Client: My target is an L,D-TPase catalytic domain-containing protein from an unclassified Synechococcus: MLPLPPPEPLALLQAAAEDSVTAGLASLPQDLRSNSSRHVVMLRGRRRVFLLDNGRLRNAFPVAIGMPGWETPTGRFEVLQKIPNPVWVHPVSGERVEEQGANNPLGSHWIAFHRDCRGRDAHDGDAWITIKGCTTTGFHGTPHRWTVGRAVSHGCVRLYNEDVRALYRQVSLGTQVTVLP

The starting minibinder is: MKYKLVFDFSRKLTFAEQEDILKRVAEKAGDDYDVGHFYKPIKDRDPSDPNGYSYRLYIYIAER

Predicted structure:
């Protein structure tokens, strides 16, 4: 396996800020710009997830985000759970989808970063409802690559399977995850 | 501009079937639109139906 190229410095990212892929990184809050740890920053409006390390960009991934009424939460979070080849459990029926394929929406990897047990408002097609209990938000793959880059999910962040695998290999439990608008 | 489409089915749809319908809508709407979907059972009002449910797929189309 060829080694990864060294991360680019954030100063070079300011020079490339007009590049649509990295737009917005130059204007990050000071604490994120000065953070020398390996951490994840998502720009929700840009539909991009960035892996930063030592103040340098390692990866920039396009992502799908939550659709209107199901917005991906913003805030400061951390990696809570990592699962390769996740089993999908249907939230209503409890049916388990263990195999990878078109019926398993989680794709190749799952990386949870936010669990919210205060309930969540969402639109069910007819009305605004409150989803009671805990919801978990994470990065995951997808068997439906055409969805990446769109506001299509129910809150989770979809990546291409190869991209979520790259992210998975580079983060640990407790890795900081910041989601900005 | 936002649009909502509603489809009712007499049987459950798999996740793949739901995503395929969504993809076809996205293809017709074009790249300037996001599309999303929500899928739920609905109680059928006909008490003689042994299953008592239909299955509804909502598709939302909104300018990006």
């Amino acid at each position: 396996m060829l080694p990864l190229p060294p991360p680019e410095p954030l100063a070079l990212l300011q020079a490339a800020a007009e590049d649509s892929v990295t737009a917005g990184l130059a204007s990050l809050p000071q604490d994120l710009r000065s953070n020398s740890s390996r951490h994840v920053v998502m720009l929700r409006g840009r539909r991009r997830v960035f892996l930063l390390d030592n103040g340098r960009l390692r990866n920039a991934f396009p992502v799908a985000i939550g659709m209107p009424g199901w917005e991906t939460p913003t805030g400061r979070f951390e990696v809570l759970q990592k699962i390769p080849n996740p089993v999908w459990v249907h939230p209503v029926s409890g049916e388990r989808v263990e195999e990878q394929g078109a019926n398993n929406p989680l794709g190749s990897h799952w990386i949870a970063f936010h669990r919210d047990c205060r309930g969540r408002d969402a639109h069910d097609g007819d009305a605004w409802i409150t989803i009671k209990g805990c919801t978990t938000t994470g990065f995951h793959g997808t068997p439906h690559r055409w969805t990446v880059g769109r506001a299509v999910s129910h809150g989770c962040v979809r990546l291409y399977n190869e991209d979520v695998r790259a992210l998975y290999r580079q983060v640990s439990l407790g890795t900081q995850v910041t989601v900005l608008p | 501009m936002k649009y909502k489409l509603v489809f009712d089915f007499s049987r459950k749809l798999t996740f793949a079937e739901q995503e395929d319908i969504l993809k076809r809508v996205a293809e017709k709407a074009g790249d300037d639109y996001d599309v999303g979907h929500f899928y739920k059972p609905i109680k059928d009002r006909d008490p003689s139906d042994p299953n008592g449910y239909s299955y509804r797929l909502y598709i939302y189309i909104a300018e990006r």

Where does it sit?

Consultant: The binder's first helix lies against the target's Asn103, His144 and Trp146. Its second and third strands face the target's Met67, Trp70, the Asp124 to Asp126 loop and the Arg150 to His154 stretch. All structures and binding effects here are computed, not measured. Each candidate is compared with the parent, the best design so far.

Client: Rate K4R on the binder's first strand: helps, hurts or neutral?

Consultant: Neutral, by prediction. Like Lys4, arginine hydrogen-bonds to the backbone of the target's Gly125. It adds a salt bridge to the target's Asp126, without evident benefit.

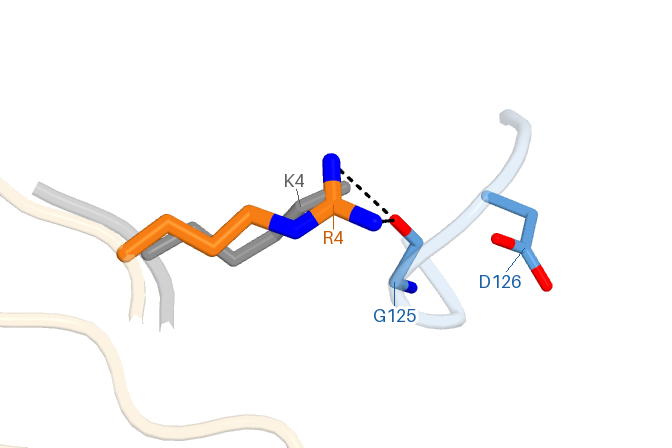
K4R beside the target's Gly125 and Asp126, with the old side chain gray, the new one orange and target residues blue. These views use one predicted model apiece and draw its polar contacts as dashes; the text follows the consensus of the predictions, so the two can differ.

Client: Do T14E, Y58T and Y60L together make a better or a worse binder?

Consultant: A worse one, in the model. Three hydrogen bonds to the target disappear: loop residue 14's to Asn103 and, on the third strand, residue 58's to Asp126 and residue 60's to the Gly125 backbone. Some packing survives, but the lost bonds plausibly outweigh it. No single edit can be blamed.

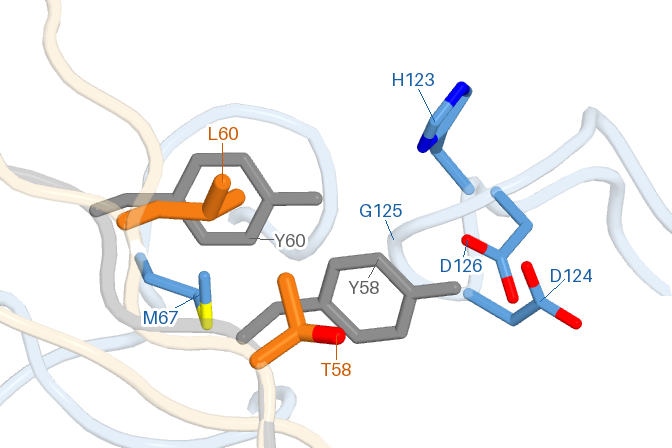
Y58T and Y60L near the target's Met67 and His123 to Asp126.

Client: Would A16D, E19K and K40E strengthen the grip?

Consultant: No, the predicted grip is far weaker, with no reliable placement. In the parent, the helix's Ala16 packs against the target's Ala102, Glu19 pairs with the target's Arg158, and the second strand's Lys40 pairs with the target's Asp124 and Asp126. Either charge reversal could turn attraction into repulsion.

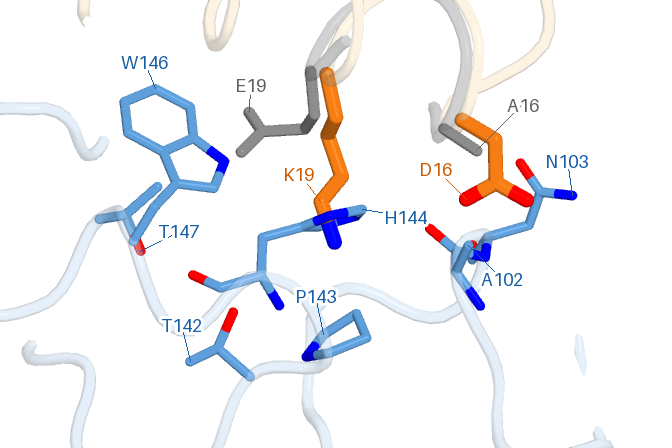
E19K and A16D overlaid on the parent's pose, near the target's Ala102, Asn103 and His144.

Client: Should F38R, on the second strand, be avoided?

Consultant: Yes, predicted binding drops. Arginine lies against the target's Trp70 and Asp124, as Phe38 does, but forms no salt bridge. It may be paying to shed water without gaining a charged partner.

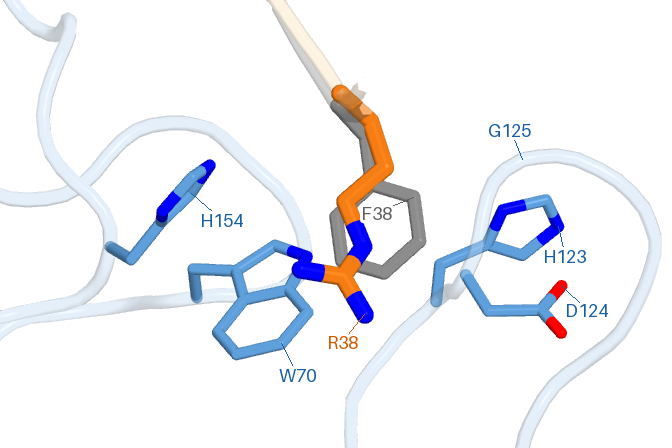
F38R beside the target's Trp70, Asp124 and His154.

Client: How does V35Y rate, on the same strand?

Consultant: It hurts, by prediction. Val35 packs against the target's Trp146, whereas tyrosine rests on the target's Arg150, which the binder's like-charged Arg64 also approaches. The larger ring may fit poorly, though the contacts don't settle the cause.

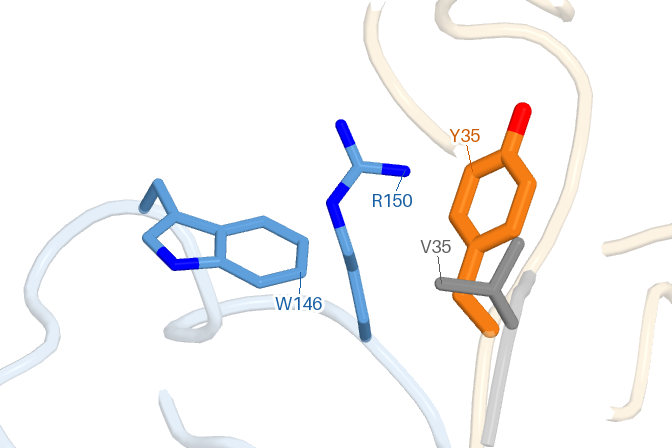
V35Y with the target's Trp146 and Arg150.

Client: Better or worse with T14S, L22M and F38N?

Consultant: Neither; the modelled binding stays comparable. Ser14 keeps the hydrogen bond to the target's Asn103, and Met22 on the helix still packs against the target's Trp146. Asn38 replaces the ring with hydrogen bonds to the target's Trp70, His154 and His123 backbone, which may compensate for lost packing.

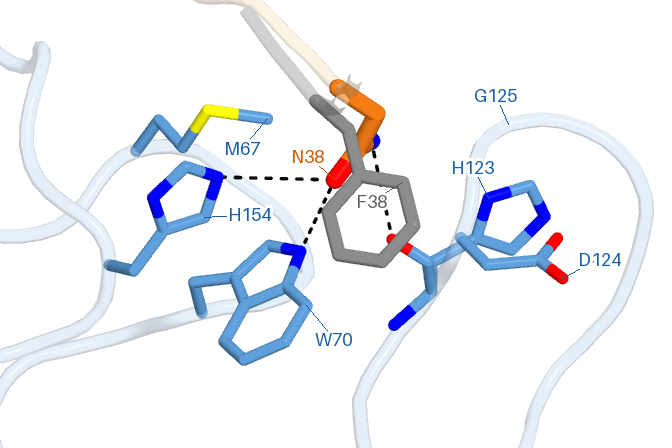
F38N among the target's Trp70, His123, Asp124 and His154.

Client: Would F15W, on the helix, tighten the hold?

Consultant: No, predicted binding stays roughly where it is. Tryptophan retains Phe15's contacts with the target's Asn103 and Pro105 but loses the one with His144. The larger ring brings no apparent gain.

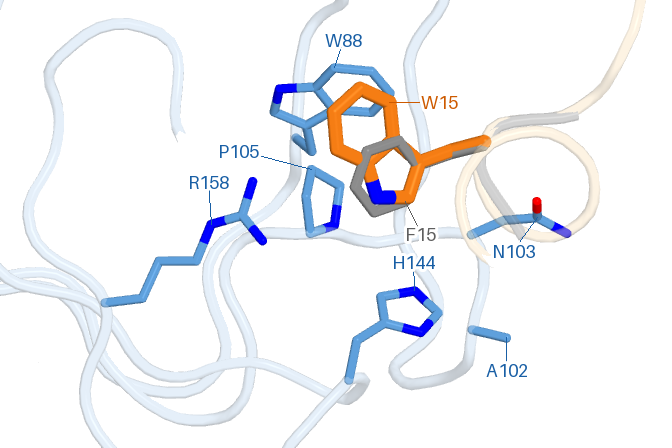
F15W near the target's Trp88, Asn103, Pro105 and His144.

Client: Should I avoid combining F15M, Y33E and D34Q?

Consultant: Yes, predicted binding falls sharply, and the model cannot place the binder with confidence. The edits remove the helix ring resting on the target's Pro105, alter the strand residue whose backbone bonds to the target's Arg150, and neutralize Asp34, the partner of the target's Arg47. Their separate costs are unknown.

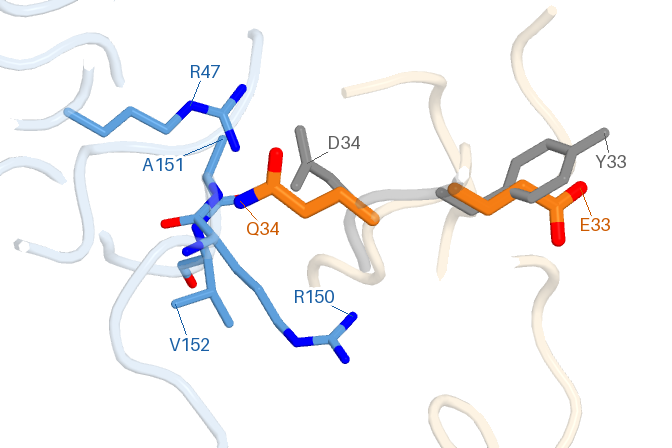
D34Q and Y33E overlaid on the parent's pose, near the target's Arg47 and Arg150 to Val152.

Client: Rate E19D.

Consultant: It hurts in the model. Glu19 packs against the target's His144 and pairs with its Arg158. The shorter aspartate gives up that salt bridge for hydrogen bonds to the target's His144 and Trp146. The binder's Thr14 also loses its bond to the target's Asn103, so the shorter reach may disturb how the helix sits.

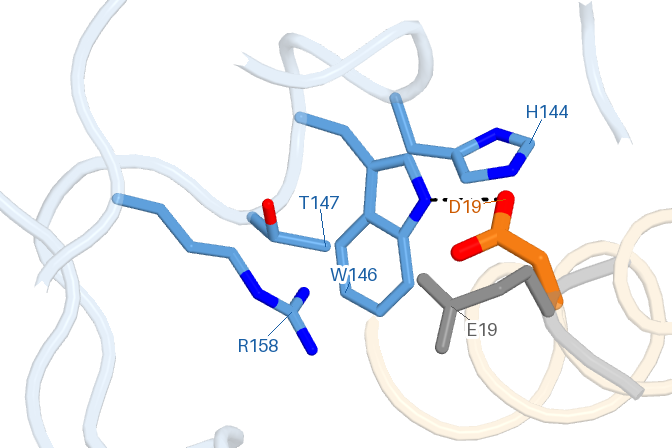
E19D among the target's His144, Trp146, Thr147 and Arg158.

Client: Is G36A, on the second strand, better or worse?

Consultant: Neither, as computed. The added methyl packs against the target's Met67 and Val152, which glycine only grazes. Meanwhile the binder's Asp31 and Arg64 lose their bonds to the target's Arg150 and Gly149, perhaps cancelling the gain.

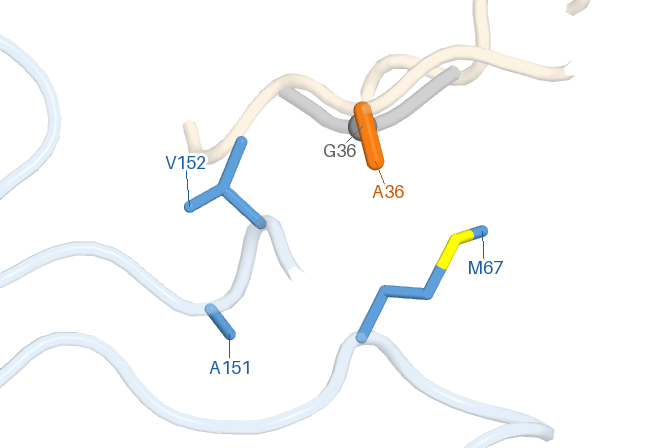
G36A beside the target's Met67, Ala151 and Val152.

Client: Would E19W, K23V and H37M strengthen the grip?

Consultant: No, it is predicted to weaken greatly, leaving no trustworthy pose. In the parent, Glu19 and Lys23 lie against the target's His144 and Trp146, and His37 bonds through its backbone to the target's His154. Tryptophan might crowd the helix face, but the edits can't be separated.

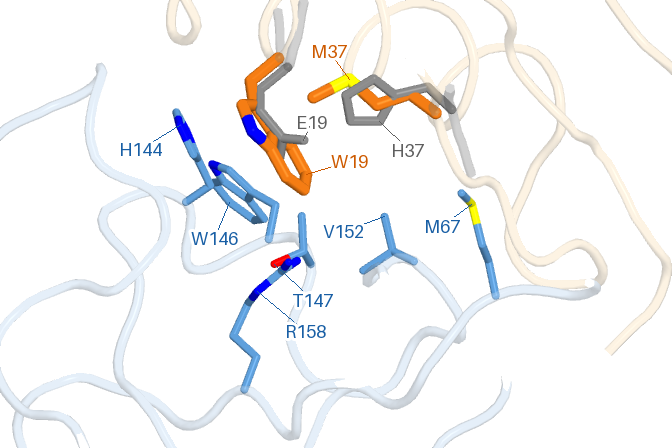
E19W and H37M with the target's Met67, His144, Trp146 and Val152.

Client: Should E19Q be avoided?

Consultant: No, it boosts predicted binding and becomes the parent. Glutamine keeps the packing on the target's His144 without the salt bridge to Arg158, while the binder's Asp34 gains one with the target's Arg150. Given the aspartate result, I infer that this spot suits glutamate's length but has no need of its charge.

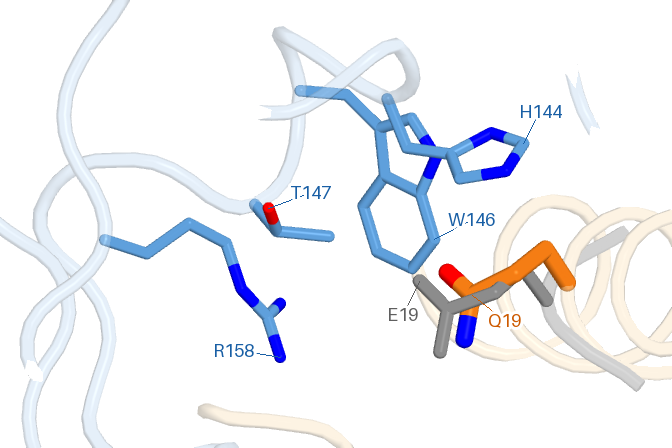
E19Q among the target's His144, Trp146, Thr147 and Arg158.

Client: Rate R56E, on the third strand.

Consultant: It hurts badly, by prediction. Arg56 makes only a glancing contact with the target's Asp126, but glutamate puts a negative charge beside it, so repulsion is a likely cause. The binder's Asp34 also loses its bridge to the target's Arg150.

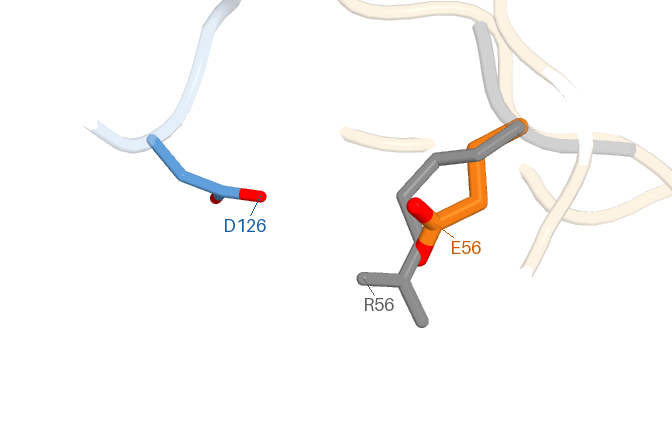
R56E beside the target's Asp126.

Client: Do A16F, Y60F and R64F make a better or a worse binder?

Consultant: Far worse, as modelled. The helix's Phe16 adds packing on the target's His144. However, Phe60 lacks the hydroxyl that bonds to the target's Gly125, and Phe64, at the chain's end, drops the bond to the target's Gly149. The binder's Asp34 also lets go of the target's Arg150. These polar losses may outweigh the extra packing.

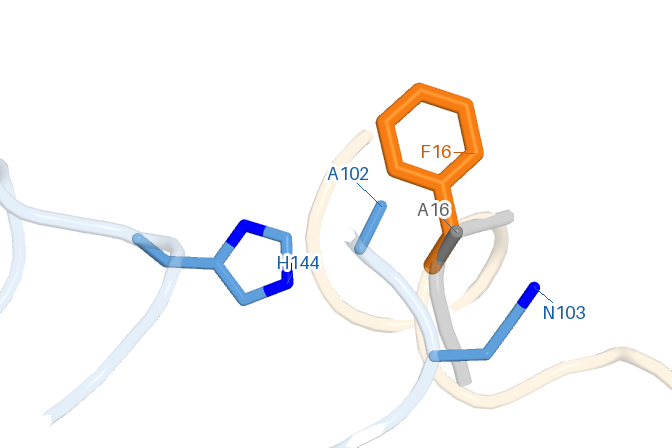
A16F near the target's Ala102, Asn103 and His144.

Client: Would K12V, A26H and Y58N strengthen the hold?

Consultant: Yes, predicted binding improves, and this becomes the parent. Lys12, in a loop, only brushes the target, whereas valine packs against the target's Val92, and the binder's neighboring Leu13 gains a backbone bond to the target's His90. His26 extends the helix's contact from the target's Trp146 to Arg150. Asn58 keeps tyrosine's hydrogen bond to the target's Asp126 and adds one to the Asp124 backbone. The credit belongs to the set.

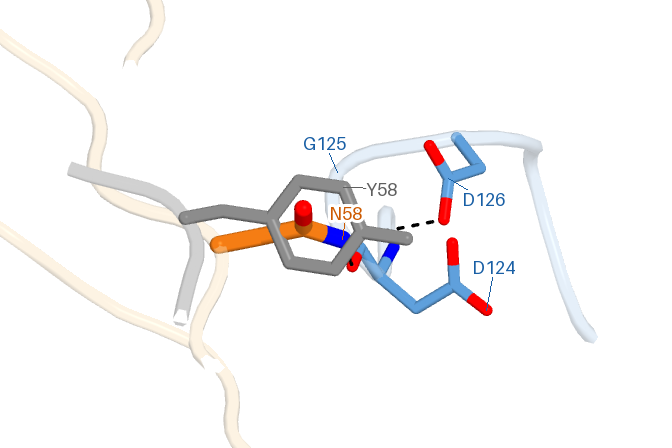
Y58N beside the target's Asp124, Gly125 and Asp126.

Client: Should K40E on its own be avoided?

Consultant: Yes, predicted binding drops steeply. Lys40 bridges the target's Asp124 and Asp126, while glutamate holds no stable contact, presumably repelled by both. This edit could also be enough to explain the earlier triple that contains it.

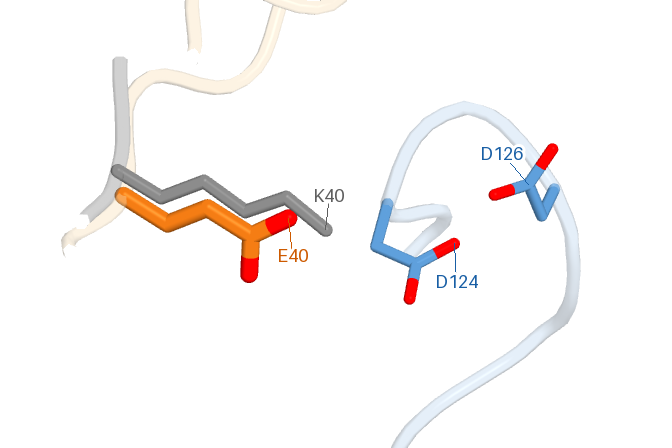
K40E near the target's Asp124 and Asp126.

Client: Which design is best overall, and what does this target want?

Consultant: The one carrying E19Q, K12V, A26H and Y58N, predicted to bind far better than the start, with a confidently modelled interface: MKYKLVFDFSRVLTFAEQQDILKRVHEKAGDDYDVGHFYKPIKDRDPSDPNGYSYRLNIYIAER

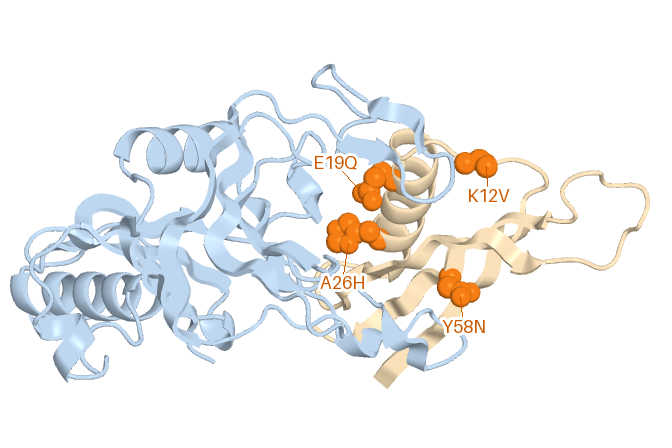
The final complex, with the target pale blue, the binder pale orange and side chains that differ from the start as orange spheres.

At the target's acidic Asp124 to Asp126 loop, the predictions favor positive charge at binder positions 40 and 56. They also lean toward hydrogen-bonding side chains there, Asn58 and Tyr60, though that evidence comes from combined edits.

On the helix, they favor neutral Gln19 against the target's His144 and accept either phenylalanine or tryptophan at 15. The best design covers the target's Trp146 with Leu22, Lys23 and His26, sets Val12 against the target's Val92, and keeps Asp34 paired with the target's Arg47 and Arg150.

They argue most strongly against glutamate at binder positions 40 and 56, and also against aspartate at 19, tyrosine at 35 and arginine at 38.